The binder, a nanobody, covered a largely helical surface of a DUF4254 domain-containing protein from Nocardia, where nonpolar side chains lay among histidines and charged residues.

Target sequence: MVGGQLLWYARDLAILHERRLVGRGGSIDTRPATVVEIERRRGELVMAIDDWVVRNVPQHRLGATLHTETIGAVIDRLAEASVRAHHALMTLDAHDDLLHSAWHHLAELADAYDDLVRDVLAGRRRLPEW

Starting nanobody: EVQLLESGGGLVQAGDSLRLSCAASGRTFSIIVVGWFRQAPGKEREFVAAISGFLGFTYYADSVKGRFTISRDNAKNTVYLQMNSLKPEDTAIYYCAALVNPDRPRVDDPRYYDYWGQGTQVTVSS

In silico complex, binder last:
Amino acid sequence: MVGGQLLWYARDLAILHERRLVGRGGSIDTRPATVVEIERRRGELVMAIDDWVVRNVPQHRLGATLHTETIGAVIDRLAEASVRAHHALMTLDAHDDLLHSAWHHLAELADAYDDLVRDVLAGRRRLPEW
Amino acid sequence: EVQLLESGGGLVQAGDSLRLSCAASGRTFSIIVVGWFRQAPGKEREFVAAISGFLGFTYYADSVKGRFTISRDNAKNTVYLQMNSLKPEDTAIYYCAALVNPDRPRVDDPRYYDYWGQGTQVTVSS
Repeated sequence: MVGGQLLWYARDLAILHERRLVGRGGSIDTRPATVVEIERRRGELVMAIDDWVVRNVPQHRLGATLHTETIGAVIDRLAEASVRAHHALMTLDAHDDLLHSAWHHLAELADAYDDLVRDVLAGRRRLPEW
Repeated sequence: EVQLLESGGGLVQAGDSLRLSCAASGRTFSIIVVGWFRQAPGKEREFVAAISGFLGFTYYADSVKGRFTISRDNAKNTVYLQMNSLKPEDTAIYYCAALVNPDRPRVDDPRYYDYWGQGTQVTVSS
């Protein structure tokens, strides 16, 4: 949906998810201050996505079914799933059930996102404003 | 429900560059990988490069690393294959393909790709 601004936010979210998953320098730095900073940055990006959606995506409320998550939350889930699927591909055996699960989960979320975007643009679904 | 259209093929000299395009339409957010494959006459279809649909992680066959670059223009739903330092052995029909719902994802295996373009011919003369 829409131009490159949302994809830049999604890429920034993915960087944060990668930092949580593997850390820098091969050793995971899980100090609470680092985790808190990552979570704060994710929250800011989710809010930026949601602000963008409010400004740029018209919504029709008559007859539209309410979707319970914001686009920012959905994109955050997509970014995390993408990072986990890539990491699994790079680190796990091709026969590992966790590799299959990670990629299947990503495919499900991508398909659901496409359906959500179509429905919102067609006026069949509406997004929360909370 | 994904449609793919390749363009940019042609006849070039060894050492030249060429850029292929793969324009996607339909349920494009469902695409989790776009791959480029090539097939020379009498040979099996071989993996060239792939890029993940959402975040752009890239994968390359050893034979093209350092010469080919796969990239994505998200605004246009288009994937590009920049081919530099072309060799006669790069002569083939180049296909783009989309992986949407894999059972076991192998980005380098054409059997796991769900949608295919019609192909574009690249011919590299010596």

Structures and outcomes all came from comparing computed models, and none was measured. Numbering runs sequentially along each chain, without an antibody scheme, and every replacement was in the nanobody.

## Mutant 1

Phe29Arg+Phe54Tyr changed two aromatic residues. Phe29 in CDR1 had rested against target Met1, Tyr113 and Asp114, and Phe54 in CDR2 against target Ala10, Leu78 and Ala79. Predicted binding was reduced. The nanobody could not be placed reliably, perhaps because a charge or hydroxyl had entered a mostly nonpolar contact.

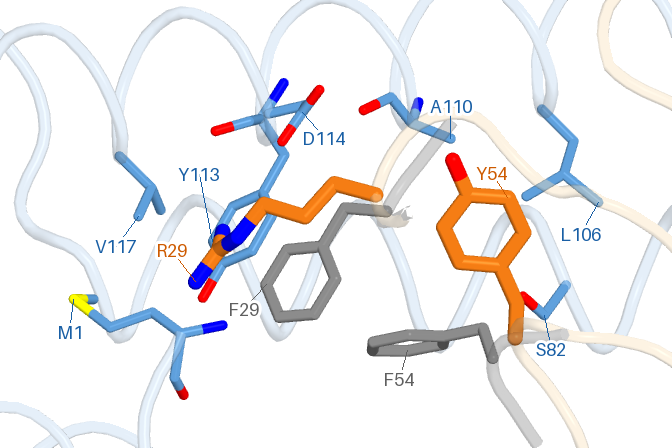
Phe29Arg+Phe54Tyr overlaid on the earlier pose near target Met1, Ser82 and Tyr113, with old side chains gray, new ones orange and target residues blue. Only one of the repeated predictions is pictured each time, with dashes for its possible hydrogen bonds; some don't hold up in repeat predictions, and the text doesn't count them.

## Mutant 2

Gly26Val+Phe29Val+Phe54Gln altered the same two rings and a CDR1 glycine that grazed target Arg118. The modelled interaction got weaker, and its geometry was uncertain. Smaller valine and polar glutamine may have been poor substitutes for broad nonpolar rings.

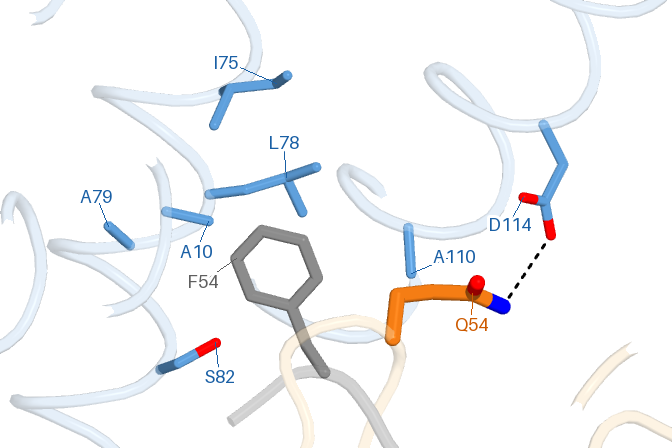
Phe54Gln beside target Ala10, Leu78 and Ala79.

## Mutant 3

In Thr28Asn+Leu55Thr+Pro105Ile, Thr28 had no lasting partner, Leu55 had touched target Ala14 and Ser82, and Pro105 in CDR3 had met target Trp103. This mutant was less likely to bind, by the model. No dependable pose emerged, and losing leucine's nonpolar reach was one possible cause.

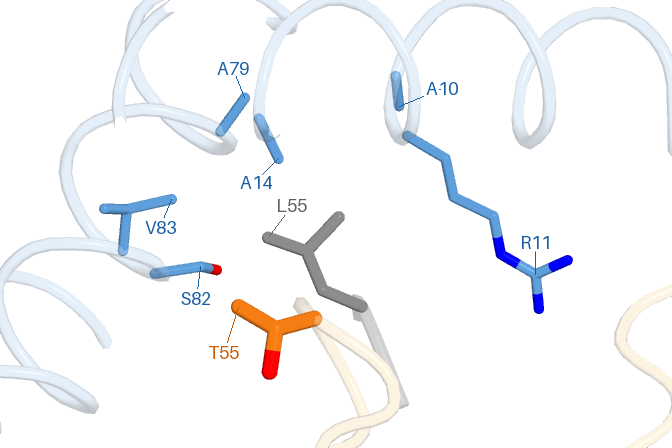
Leu55Thr overlaid on the earlier pose near target Ala10, Ala14 and Ser82.

## Mutant 4

Ser30Met+Val33Arg+Phe54Met replaced a hydrogen-bond partner of target Asp111, a valine against target Trp103, and the CDR2 ring. Predicted binding fell, leaving the placement unclear. Methionine lacks serine's hydroxyl and arginine is far bulkier than valine, but the three effects could not be separated.

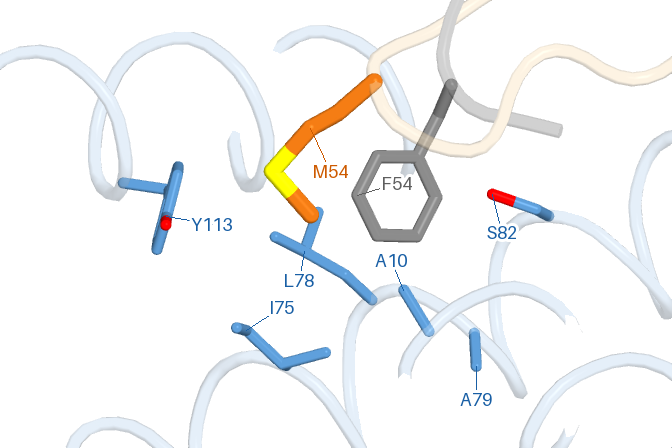
Phe54Met among target Ala10, Ile75, Leu78 and Ala79.

## Mutant 5

Gly26Lys+Arg27Ala+Phe54Arg revisited Gly26 and Phe54 and included Arg27, which had formed salt bridges with target Asp114 and Asp115. The model gave a weaker interaction. With no trustworthy pose, the lost charge pairing and an arginine facing nonpolar residues both remained plausible reasons.

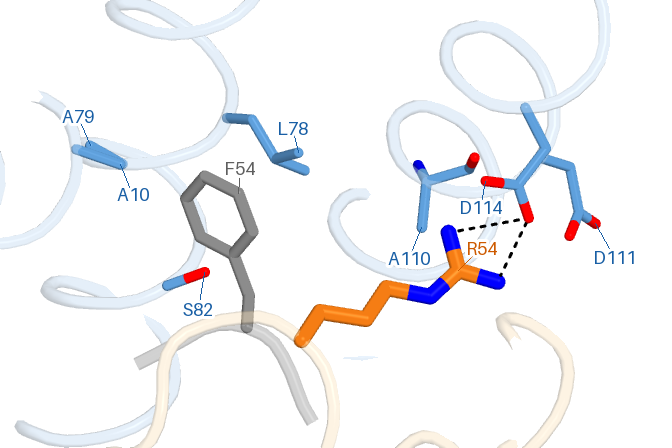
Phe54Arg near target Ala10, Leu78 and Asp114.

## Mutant 6

Pro102Val+Pro105Ala exchanged two CDR3 prolines that had lain against target Ala107 and Trp103, respectively. Binding became less likely, by the model, and no arrangement was convincing. Proline restricts the backbone, so removing both may have loosened the loop.

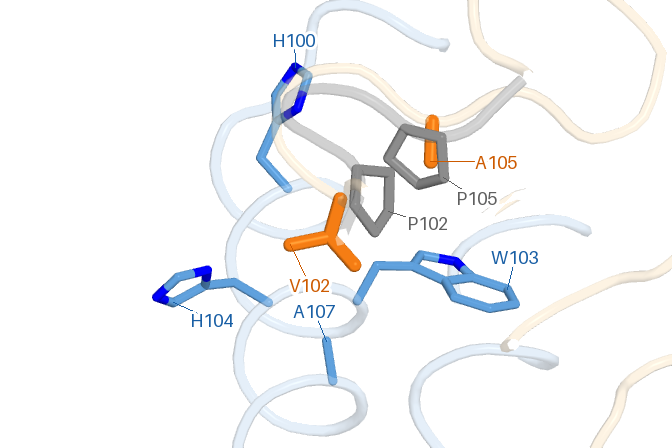
Pro102Val+Pro105Ala beside target His100, Trp103 and Ala107.

## Mutant 7

Ser52Glu+Val107Ile lengthened two side chains. Ser52 in CDR2 had lacked a consistent contact, and Val107 in CDR3 had only brushed target Leu89. Predicted binding improved, making this the running best. Glu52 hydrogen-bonded to target Ser82 and lay against target Trp103 and Leu106, while Ile107 settled onto target Leu89. The added reach probably filled gaps, although nanobody Ser30 lost its bond to target Asp111.

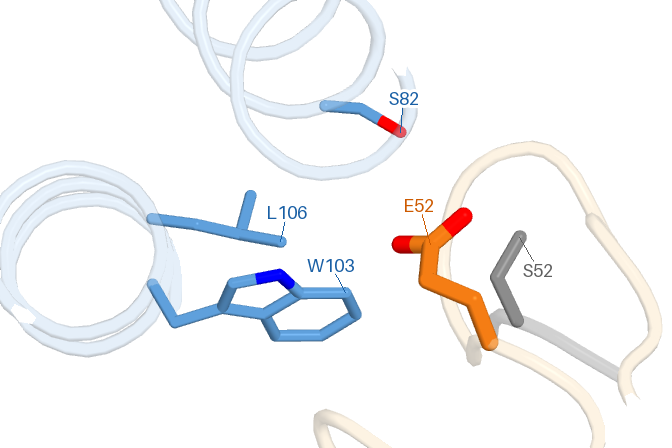
Ser52Glu with target Ser82, Trp103 and Leu106.

## Mutant 8

Val33Ala+Glu52Ser+Ile107Val reversed both of those replacements and shortened the valine touching target Trp103. The modelled interaction got much weaker, with no reliable pose. Trimming three side chains probably removed too much contact around target Trp103 and Leu89.

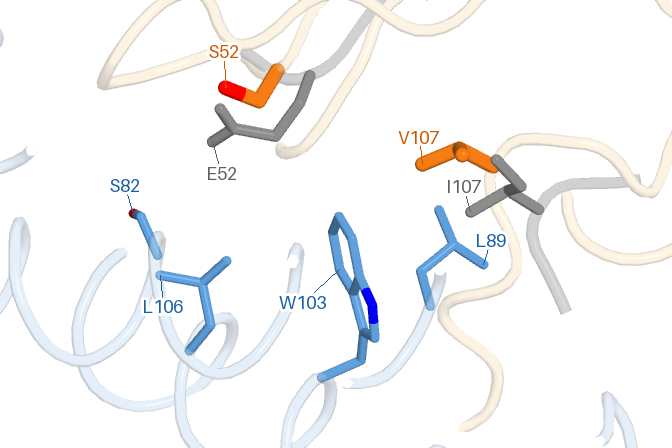
Glu52Ser+Ile107Val near target Ser82, Leu89, Trp103 and Leu106.

## Mutant 9

Val34Met+Arg106Thr involved a CDR1 valine without a steady partner and a CDR3 arginine that skimmed target Ala94. The mutant was more likely to bind, by the model, and became the running best. Neither new residue held a target contact, so the gain was probably indirect. Elsewhere, nanobody Ser30 regained its bond to target Asp111, and framework Asn74 met target Gly3.

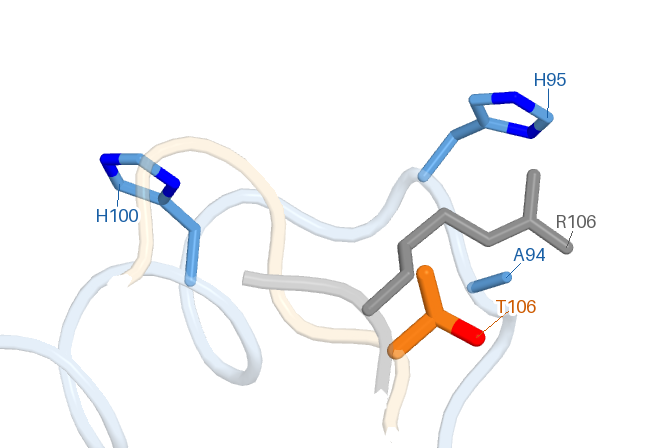
Arg106Thr near target Ala94, His95 and His100.

## Mutant 10

Phe54Ile alone replaced the ring that now lay among target Val2, Ala10, Leu78 and Ala79. Predicted binding was sharply reduced, and the model could no longer position the nanobody with confidence. Isoleucine is also hydrophobic, so the site apparently needed phenylalanine's size and flat shape as well.

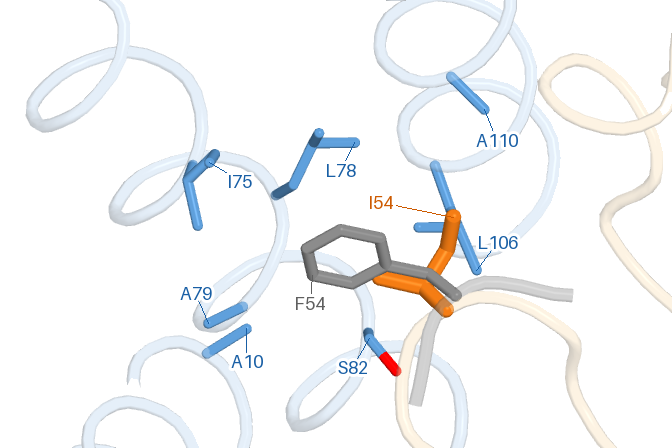
Phe54Ile among target Ala10, Ile75, Leu78 and Ala79.

## Mutant 11

Arg27Glu+Leu55Ala reversed a charge paired with target Asp111, Asp114 and Asp115, and shortened a leucine touching target Ala10, Ala14 and Ser82. The modelled interaction weakened greatly. The nanobody took a different pose, with Glu27 lacking a steady partner and Ala55 making a backbone hydrogen bond to target Asp12. Repulsion from the three aspartates and lost nonpolar contact could each have disfavored the earlier pose.

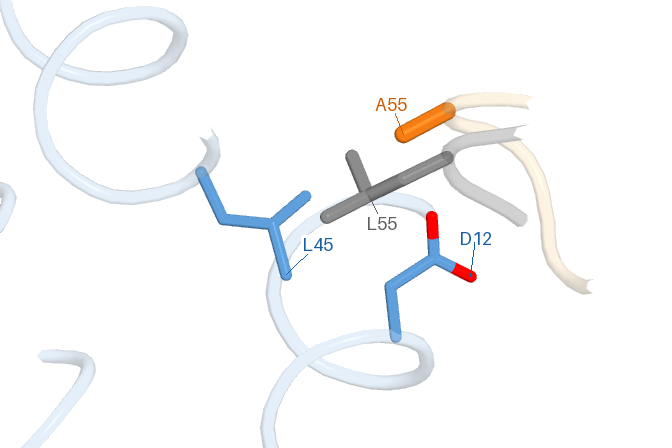
Leu55Ala near target Asp12 and Leu45, with the old binder overlaid on the new pose.

## Mutant 12

Asp103Lys changed a CDR3 residue that had made a backbone hydrogen bond to target His100. The modelled interaction got stronger, and this became the running best. Lys103 only grazed that histidine, but nanobody Phe29 and Ser30 gained backbone hydrogen bonds to target Asp114. The lysine's own contacts did not explain the improvement.

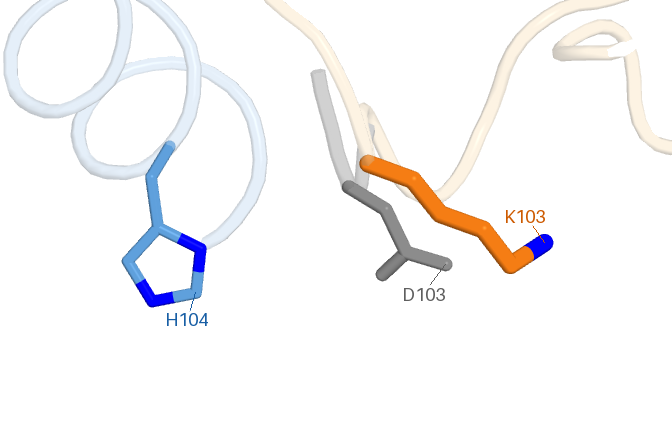
Asp103Lys beside target His104.

## Mutant 13

Glu52Ser+Pro105Ala replaced the glutamate contacting target Ser82 and Trp103, and a proline by then resting on target Leu99 and His100. Predicted binding was reduced. Ser52 had no stable partner, while Ala105 touched target Leu99 and Trp103. Nanobody Tyr59 gained contact with target Met90, but CDR1 lost some of its hold on target Met1 and Asp114. Losing the glutamate's reach was a likely contributor, though it was not isolated.

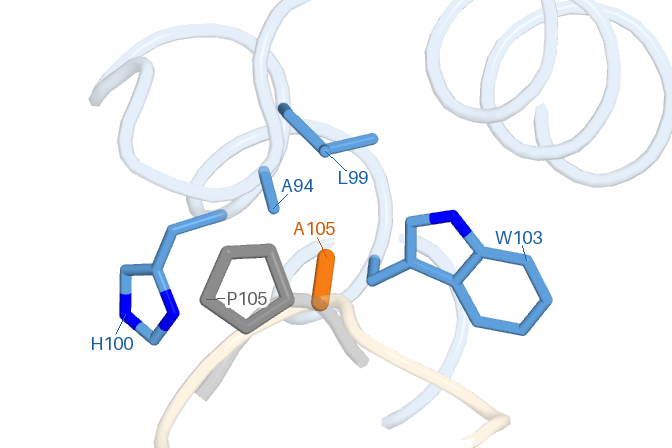
Pro105Ala with target Leu99, His100 and Trp103.

## Mutant 14

Phe29Tyr+Phe57Tyr+Pro105Asp changed that same proline and added hydroxyls to two rings. Phe29 had touched target Met1, Val2, Tyr113 and Asp114, and Phe57 in CDR2 had touched target Val83 and His86. By the model, binding became more likely, giving a new running best. All three positions kept their contacts, while Tyr29 also reached target Val117 and Tyr57 hydrogen-bonded to target Glu18. The tyrosines probably helped by extending rings that already fitted, though no replacement was tested alone.

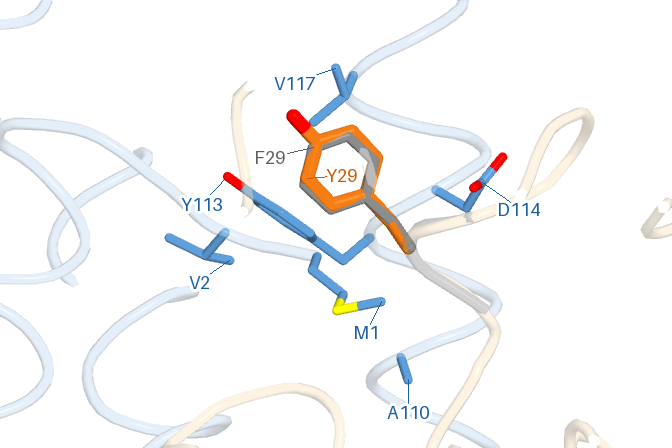
Phe29Tyr among target Met1, Val2, Tyr113, Asp114 and Val117.

## Mutant 15

Phe54Leu+Tyr57Lys replaced two CDR2 rings. Phe54 had contacted target Val2, Ala10, Ile75, Leu78 and Ala79, and Tyr57 had engaged target Glu18, Val83 and His86. Predicted binding dropped steeply, and the pose became uncertain. Leucine may have underfilled the site, as isoleucine seemed to, and lysine offered target His86 no flat face.

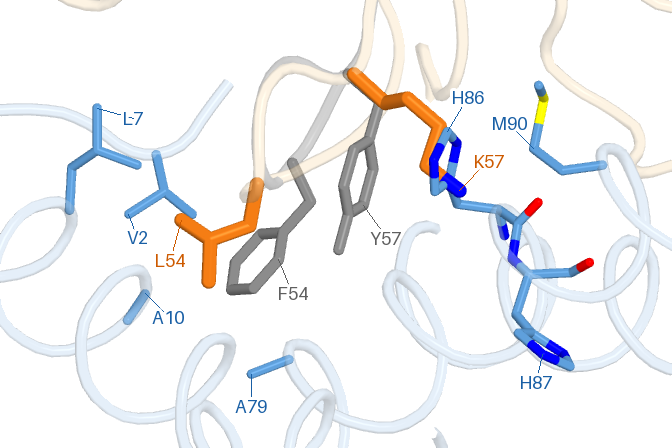
Phe54Leu+Tyr57Lys overlaid on the earlier pose near target Ala10, Ala79 and His86.

## The resulting design

Mutant 14 was the best overall, carrying Phe29Tyr+Val34Met+Ser52Glu+Phe57Tyr+Asp103Lys+Pro105Asp+Arg106Thr+Val107Ile. Its interface was modelled with confidence, and its predicted binding was greatly improved over the start.

Final nanobody: EVQLLESGGGLVQAGDSLRLSCAASGRTYSIIVMGWFRQAPGKEREFVAAIEGFLGYTYYADSVKGRFTISRDNAKNTVYLQMNSLKPEDTAIYYCAALVNPKRDTIDDPRYYDYWGQGTQVTVSS

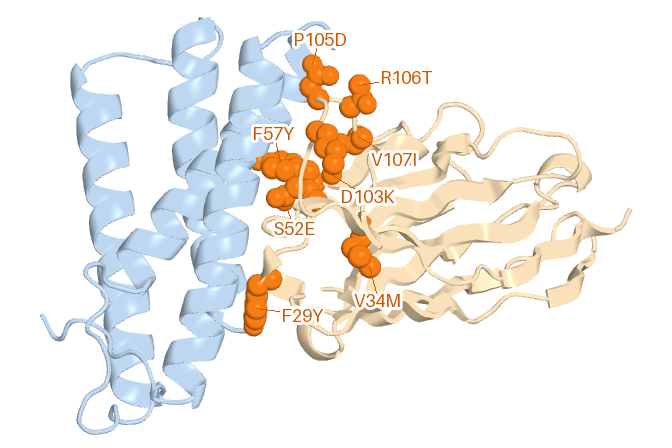
The whole final complex, with the target pale blue, the nanobody pale orange and side chains differing from the start as orange spheres.

## What the predictions favored

The predictions favored phenylalanine at nanobody position 54, against the nonpolar patch around target Ala10, Leu78 and Ala79, with Leu55 alongside. Every mutant lacking that phenylalanine fared worse, although only isoleucine was tested alone.

In CDR1, they favored positive Arg27 facing target Asp111, Asp114 and Asp115, Ser30 hydrogen-bonding nearby, and an aromatic ring at 29 against target Met1 and Tyr113. Target Trp103 was covered by nanobody Ile32, Val33, Pro102 and Glu52, the last long enough to hydrogen-bond to target Ser82. Nanobody Tyr57 and Tyr59 brought rings and hydrogen bonds to the region around target His86, and Ile107 added nonpolar contact with target Leu89. Lysine was preferred to aspartate at nanobody position 103, for unclear reasons.

The models argued against removing the rings, putting negative charge opposite the aspartates, or shortening the side chains around target Trp103, though most of that evidence came from combined replacements.